The target is a DUF835 domain-containing protein from an unclassified Thermococcus.

Target sequence: MMLVGITTYSFLTINPPEMPIIKIPRGGAFYTTSKDTVERLIRTMQETGNGVLITRDPPKDLRPLFQVFWVTKAAKGQVSDNIIAVSPTDIGILVDIVKKYLDSGHSLVVLDGFEYLVLENGFESTLKFLLSLKDFAISQGGTLVLLLEPRAFSEKQLKIIQREFEEFEF

Starting minibinder sequence: PSFEGLSPEERRRRIEERLKRRAKRALYRMFEFAKERGLSPEEVEELWEEFKEVAREFGLDPEDFELDFDILLILYKHDR

The two are predicted to dock like this:
């Protein structure tokens, strides 16, 4: 009787509608210009509990089950469960923090707001930060995805970034 | 949240999840306390040992909070 109930429940739940599979390349550094791509990556992190989001705009319509670093001057410290506000000039300590997440087995890092960090720290310093994240991600078999706003950068700056990062493709 | 209609295993998991969330918030409050009192990183490490002992008393695994502690300690040292 109880075995039949358990088996029936399993069958009722085993064939949910197929979700689009987001395949994340192992050990790579990528950019996207699509906010929709970042939203899909956020859903992946929400479903897995794996990953770190560094963003100017934390998700408003969900309670993150993954770590979010909100880059802002408007707050500092724990804002809510899994959302920590940090200064845009704290990029040095963000490298250390992201390394800890990668060392602990997290495998996805998403950076939204790179242009804001450049505004606050200059292109050279922020590029060094980005390349440090890339090096740590690759060394641990993890993936870094950058949301790139092309209109915020010169052609020379874009070429430098795109030399180091492949366009993220589904 | 209601426990009505849940299996005993599901009820235990929900209770544990609530305890973990409360423990994580207590860890954040521990760091707020440390900041207000100007505690040294060594003193924060002592608070961490106390936190771990309390977590064990509630049936939680302190290792589930170690990453959170490490991250918060990095931020704490930077802000000093």

All structures and binding effects described here are computed, and only experiments could confirm them.

Round 1 mutates the binder with Tyr28Ser and Ile74Tyr, and the predicted effect on binding is highly unfavorable. In the parent sequence, Tyr28 of helix 1 rests against target Gln78, and Ile74 of helix 3 against target Ile97 and Lys100. The variant cannot be placed reliably. Serine may offer too little surface, or tyrosine may be too bulky. Neither mutation is kept.

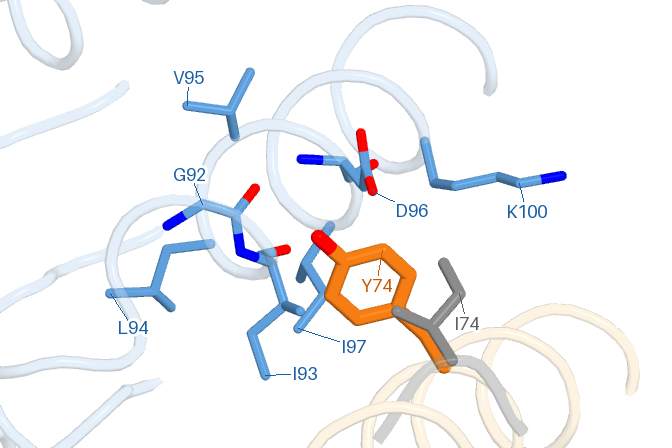
Ile74Tyr is laid onto the parent pose near target Asp96, Ile97 and Lys100, with the old side chain gray, the new one orange and target residues blue. In every panel, a dashed line is a polar contact in that particular model; the description keeps to bonds found in a majority of the models.

In round 2, predicted binding under Leu67Asn and Asp68Ser is severely impaired. Binder Leu67, in helix 3, lies against target Lys100, Tyr101 and Ser104, whereas its neighbor Asp68 has no stable partner. No convincing complex emerges, plausibly because polar asparagine cannot replace leucine against an aromatic ring. The parent sequence stands.

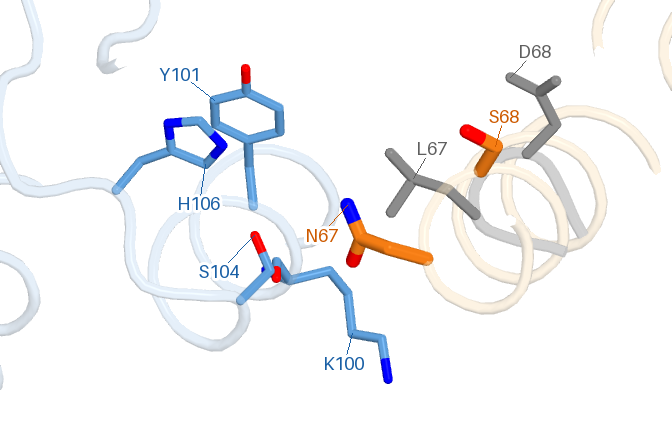
Leu67Asn and Asp68Ser are shown with target Lys100, Tyr101, Ser104 and His106.

Introducing Arg14Val and Tyr28Lys in round 3 gives looser modelled binding. Binder position 14 makes no lasting contact in either form. Lys28 still meets target Gln78 and adds a hydrogen bond to the target Asp81 backbone, but the binder moves and its Lys24 loses a hydrogen bond to target Asn82. That exchange may be a net cost, and the pair is dropped.

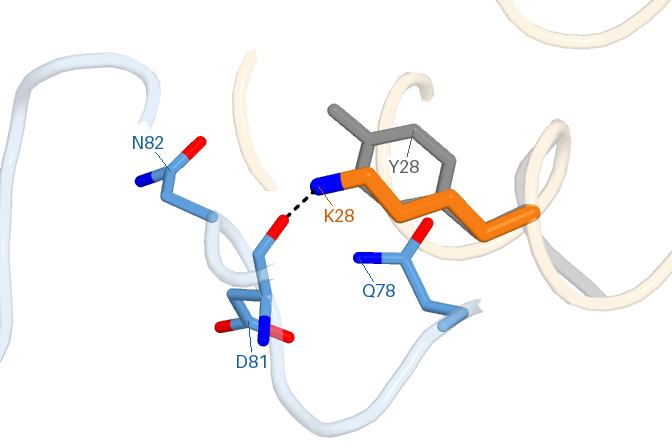
Tyr28Lys is shown near target Gln78, Asp81 and Asn82, with the parent laid onto the new pose.

Under Tyr28Val and Ile74Asn in round 4, the interface is expected to become much weaker. The binder's placement is uncertain. Valine may not reach target Gln78 as the tyrosine does, and asparagine would put an amide beside hydrophobic target Ile97. Either could explain the loss, and both are discarded.

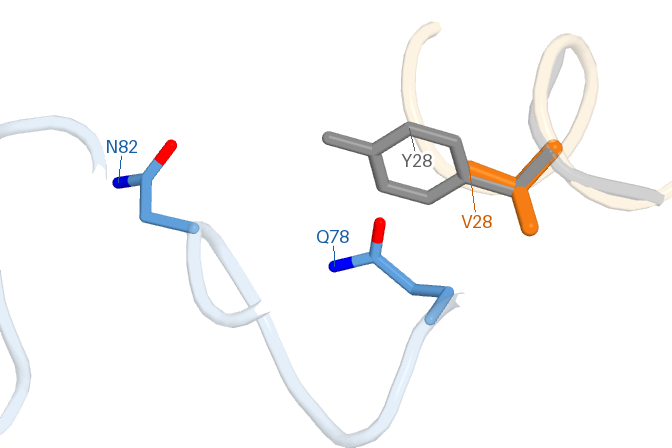
Tyr28Val is overlaid on the parent pose beside target Gln78 and Asn82.

For Ile71Gln and Leu75Tyr in round 5, predicted affinity is heavily compromised. Binder Ile71 contacts target Ile97, Lys100 and Tyr101, while Leu75, one helical turn along, spans target Ile84 and Ile97. The variant has no dependable binding mode, suggesting that this largely nonpolar patch resists added polarity, added bulk or both. The parent sequence is retained.

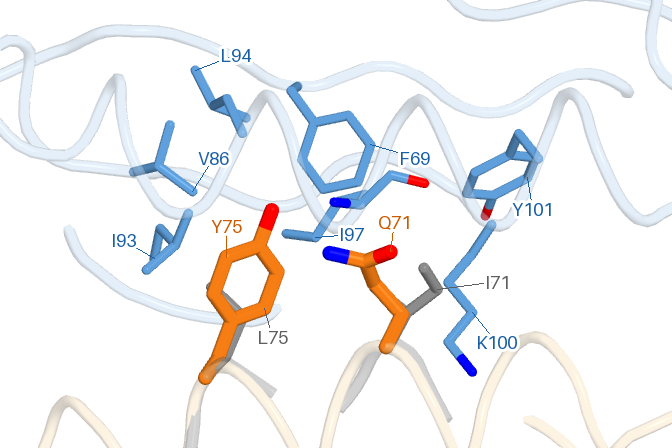
Ile71Gln and Leu75Tyr are overlaid on the parent pose near target Phe69, Val86, Ile97 and Tyr101.

Carrying His78Tyr and Asp79Glu in round 6, the binder is predicted to attach less firmly. Like the histidine, Tyr78 hydrogen-bonds to target Asp90 and leans on target Asp90 and Ile93. Glu79 touches target Lys76 but lacks the salt bridge that Asp79 makes, and binder Ile74 loses contact with target Ile97. Conserving charge apparently need not conserve an ion pair's geometry. The mutations are set aside.

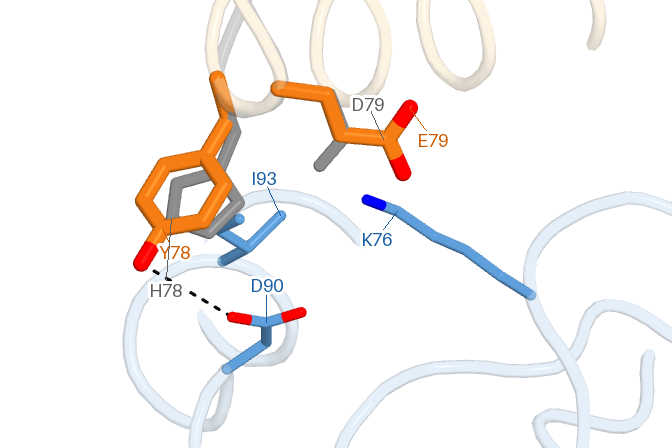
His78Tyr and Asp79Glu are shown with target Lys76, Asp90 and Ile93.

Round 7 pairs Lys24Pro with Ile71Leu, and the computed effect is strongly unfavorable. No trustworthy pose results. Proline removes the lysine that hydrogen-bonds to target Asn82 and, lacking a backbone amide hydrogen, may disrupt helix 1. Leucine might also fit differently against target Ile97 and Tyr101, but its effect cannot be separated. Neither is carried forward.

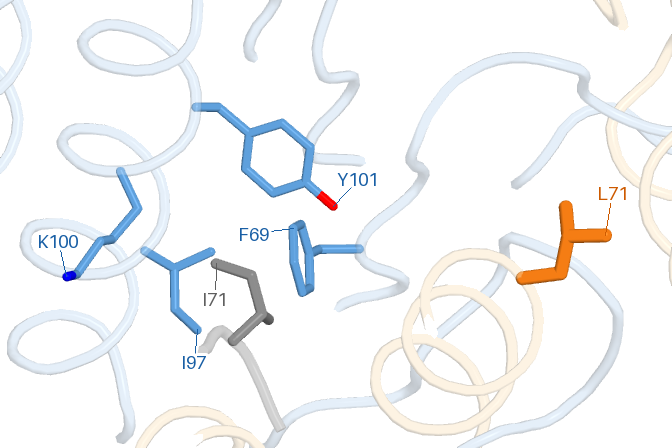
Ile71Leu is laid onto the parent pose among target Phe69, Ile97, Lys100 and Tyr101.

In round 8, predicted binding under Arg22Met and Ile74Met is greatly improved. Binder position 22 has no persistent target contact before or after. Met74 keeps the isoleucine's contacts with target Ile97 and Lys100 and also reaches target Asp96. A longer, flexible, nonpolar chain may follow this target helix better than isoleucine, tyrosine or asparagine, although Met22 could contribute indirectly. Both mutations enter the parent sequence.

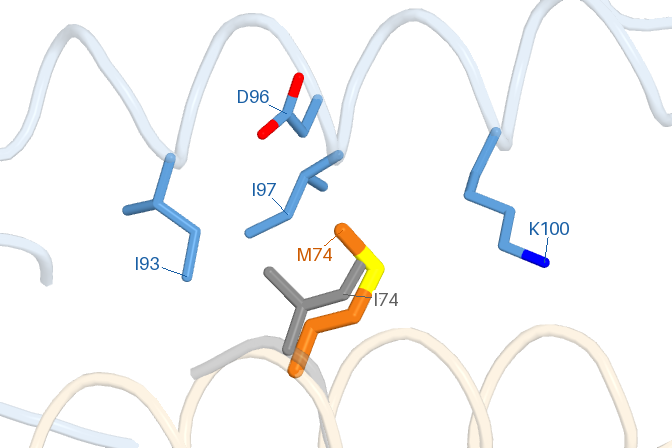
Ile74Met is shown with target Ile93, Asp96, Ile97 and Lys100.

Introducing Ile71Lys and Leu72Val in round 9 leads to far looser predicted binding. In the updated parent sequence, Ile71 sits among target Phe69, Ile97, Lys100 and Tyr101, while Leu72 only grazes target Ile84. The variant finds no well-defined position. Burying a positive charge among nonpolar side chains and near target Lys100 is the likelier cause, and the pair is rejected.

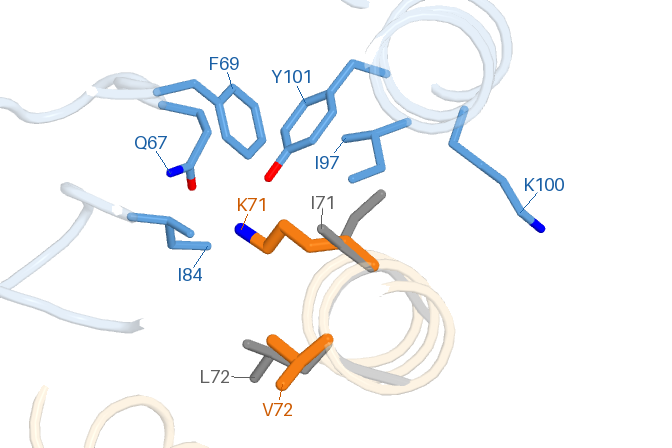
Ile71Lys and Leu72Val are overlaid on the parent pose near target Phe69, Ile84, Ile97 and Tyr101.

Under Tyr28His and Leu67Tyr in round 10, the modelled interface becomes much weaker. Binder Tyr28 now hydrogen-bonds to target Gln78 as well as resting on it, and the shorter histidine may not do both. Tyrosine at binder position 67 could crowd target Lys100, Tyr101 and Ser104. The complex is too uncertain to distinguish these explanations, and the parent sequence is unchanged.

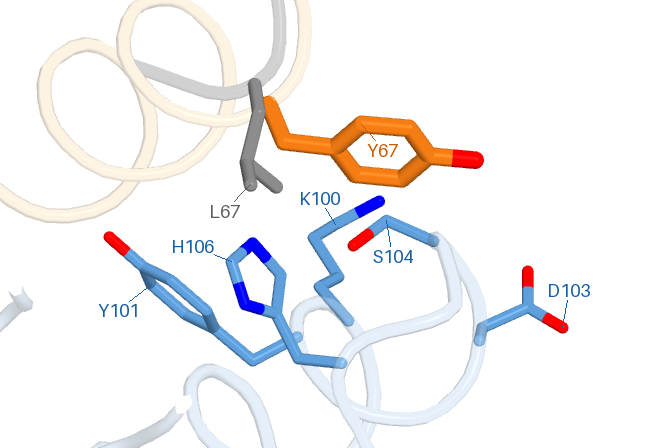
Leu67Tyr is shown with target Lys100, Tyr101, Asp103 and Ser104.

For Leu75Ile and His78Asn in round 11, computed affinity is severely compromised. Ile75 retains the contacts with target Ile84 and Ile97, and Asn78 still hydrogen-bonds to target Asp90 and touches target Ile93. The binder shifts, taking its Arg21 away from the similarly charged target Arg63. These contacts do not explain the loss. Neither mutation is kept.

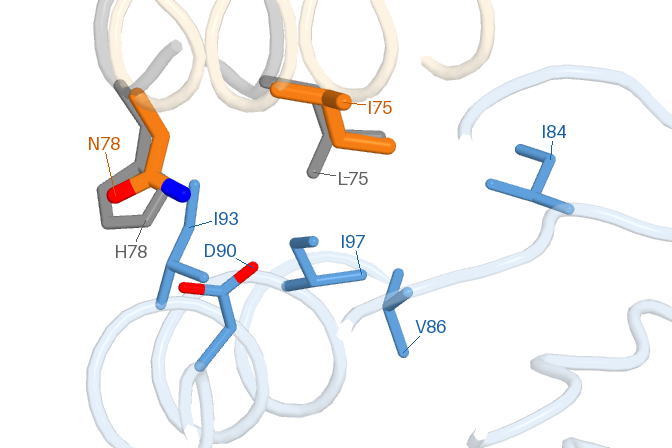
Leu75Ile and His78Asn are shown with target Ile84, Asp90, Ile93 and Ile97.

Carrying Leu67Val and Asp79Asn in round 12, the binder is expected to attach much less firmly. The shorter Val67 reaches target Tyr101 and Ser104 but no longer Lys100. Neutral Asn79 merely brushes target Lys76, giving up the salt bridge. The pose moves, and although like-charge pairings with target Asp90 and Arg63 disappear, the lost packing and ion pair seem to matter more. The parent sequence stands.

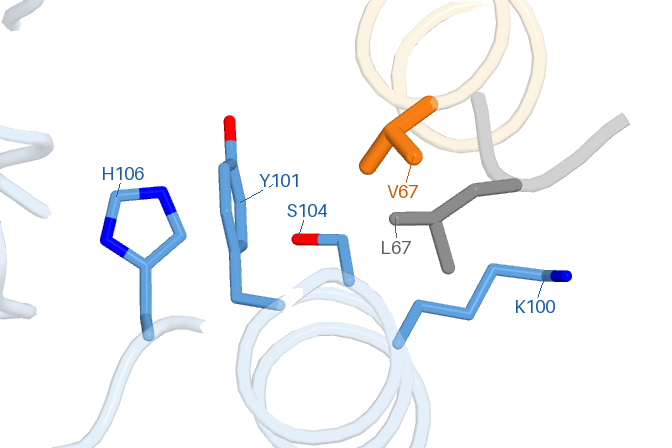
Leu67Val is shown with target Lys100, Tyr101, Ser104 and His106.

Round 13 combines Asp70Ser and Ile71Tyr, with a very unfavorable predicted effect. Binder Asp70 forms a salt bridge with target Lys100 that serine cannot supply. Tyrosine may also be too large for the space Ile71 occupies beside target Phe69, Ile97 and Tyr101. No reliable arrangement is found, and both mutations are dropped.

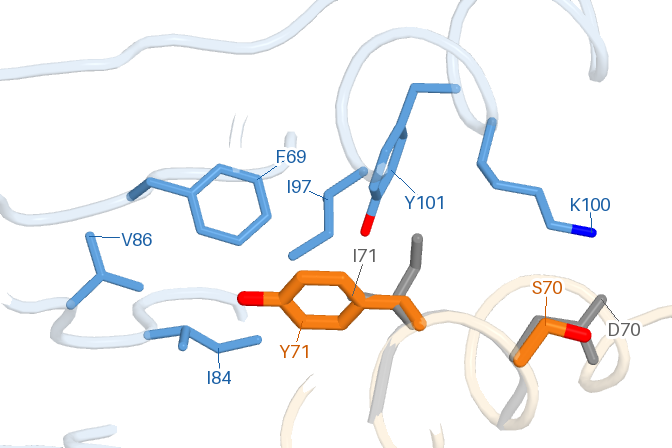
Asp70Ser and Ile71Tyr are laid onto the parent pose near target Phe69, Ile97, Lys100 and Tyr101.

In round 14, modelled binding under Ile71Val and Arg80Gln is improved. Val71 keeps the contacts with target Phe69, Ile97 and Tyr101 but releases target Lys100 as the pose adjusts. Valine is nonpolar and β-branched like isoleucine, and being a carbon smaller may let helix 3 settle more comfortably. Binder residue 80 has no regular partner in either form, though removing its charge could contribute. Both mutations join the parent sequence.

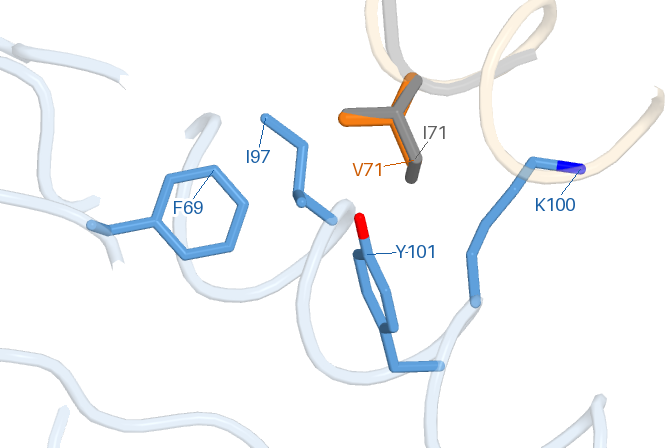
Ile71Val is shown with target Phe69, Ile97, Lys100 and Tyr101.

Introducing Leu67Lys and Asp70Glu in round 15 gives much looser computed binding. Lys67 contacts target Tyr101 and Ser104 but loses target Lys100, which may repel it. Glu70 preserves the salt bridge to that lysine without lying against it as Asp70 does, and the binder shifts. Poorer packing around target Lys100 is a plausible cause, and the pair is discarded.

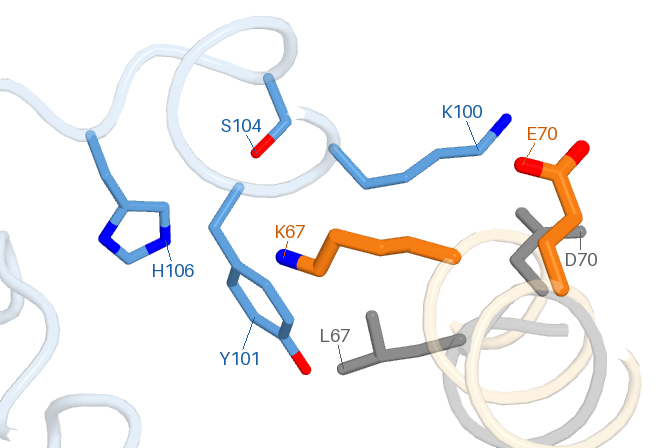
Leu67Lys and Asp70Glu are shown with target Lys100, Tyr101, Ser104 and His106.

The best design carries Arg22Met, Ile71Val, Ile74Met and Arg80Gln. It has a confidently modelled interface and is predicted to bind far better than the starting design.

Final sequence: PSFEGLSPEERRRRIEERLKRMAKRALYRMFEFAKERGLSPEEVEELWEEFKEVAREFGLDPEDFELDFDVLLMLYKHDQ

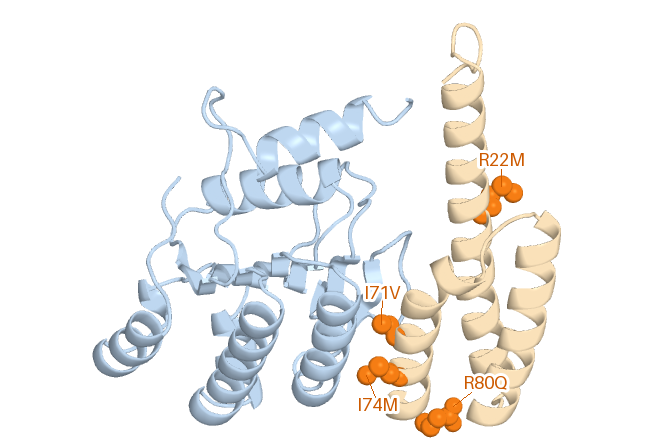
The final complex shows the target in pale blue, the binder in pale orange and the side chains that differ from the start as orange spheres.

The predictions favor a binder whose helix 3 presents a closely fitted nonpolar face to the surface around target Ile97. They favor leucine at binder position 67 against target Lys100, Tyr101 and Ser104, compact valine at 71 against target Phe69, Ile97 and Tyr101, flexible methionine at 74 reaching target Asp96, and leucine at 75 across target Ile84 and Ile97. Because every mutation is tested with a partner, these individual preferences are inferences.

Around that core, the favored design keeps short acidic side chains, Asp70 and Asp79, paired with target Lys100 and Lys76, and His78 hydrogen-bonded to target Asp90. On binder helix 1, Tyr28 covers target Gln78 and joins Lys24 in bonding to target Asn82, while Arg25 pairs with target Asp81. The predictions argue against polar, charged or aromatic replacements in the nonpolar face, proline in helix 1 and loss of Tyr28. They also counsel care with conservative exchanges, since side-chain length and branching appear to matter even when the chemistry is retained.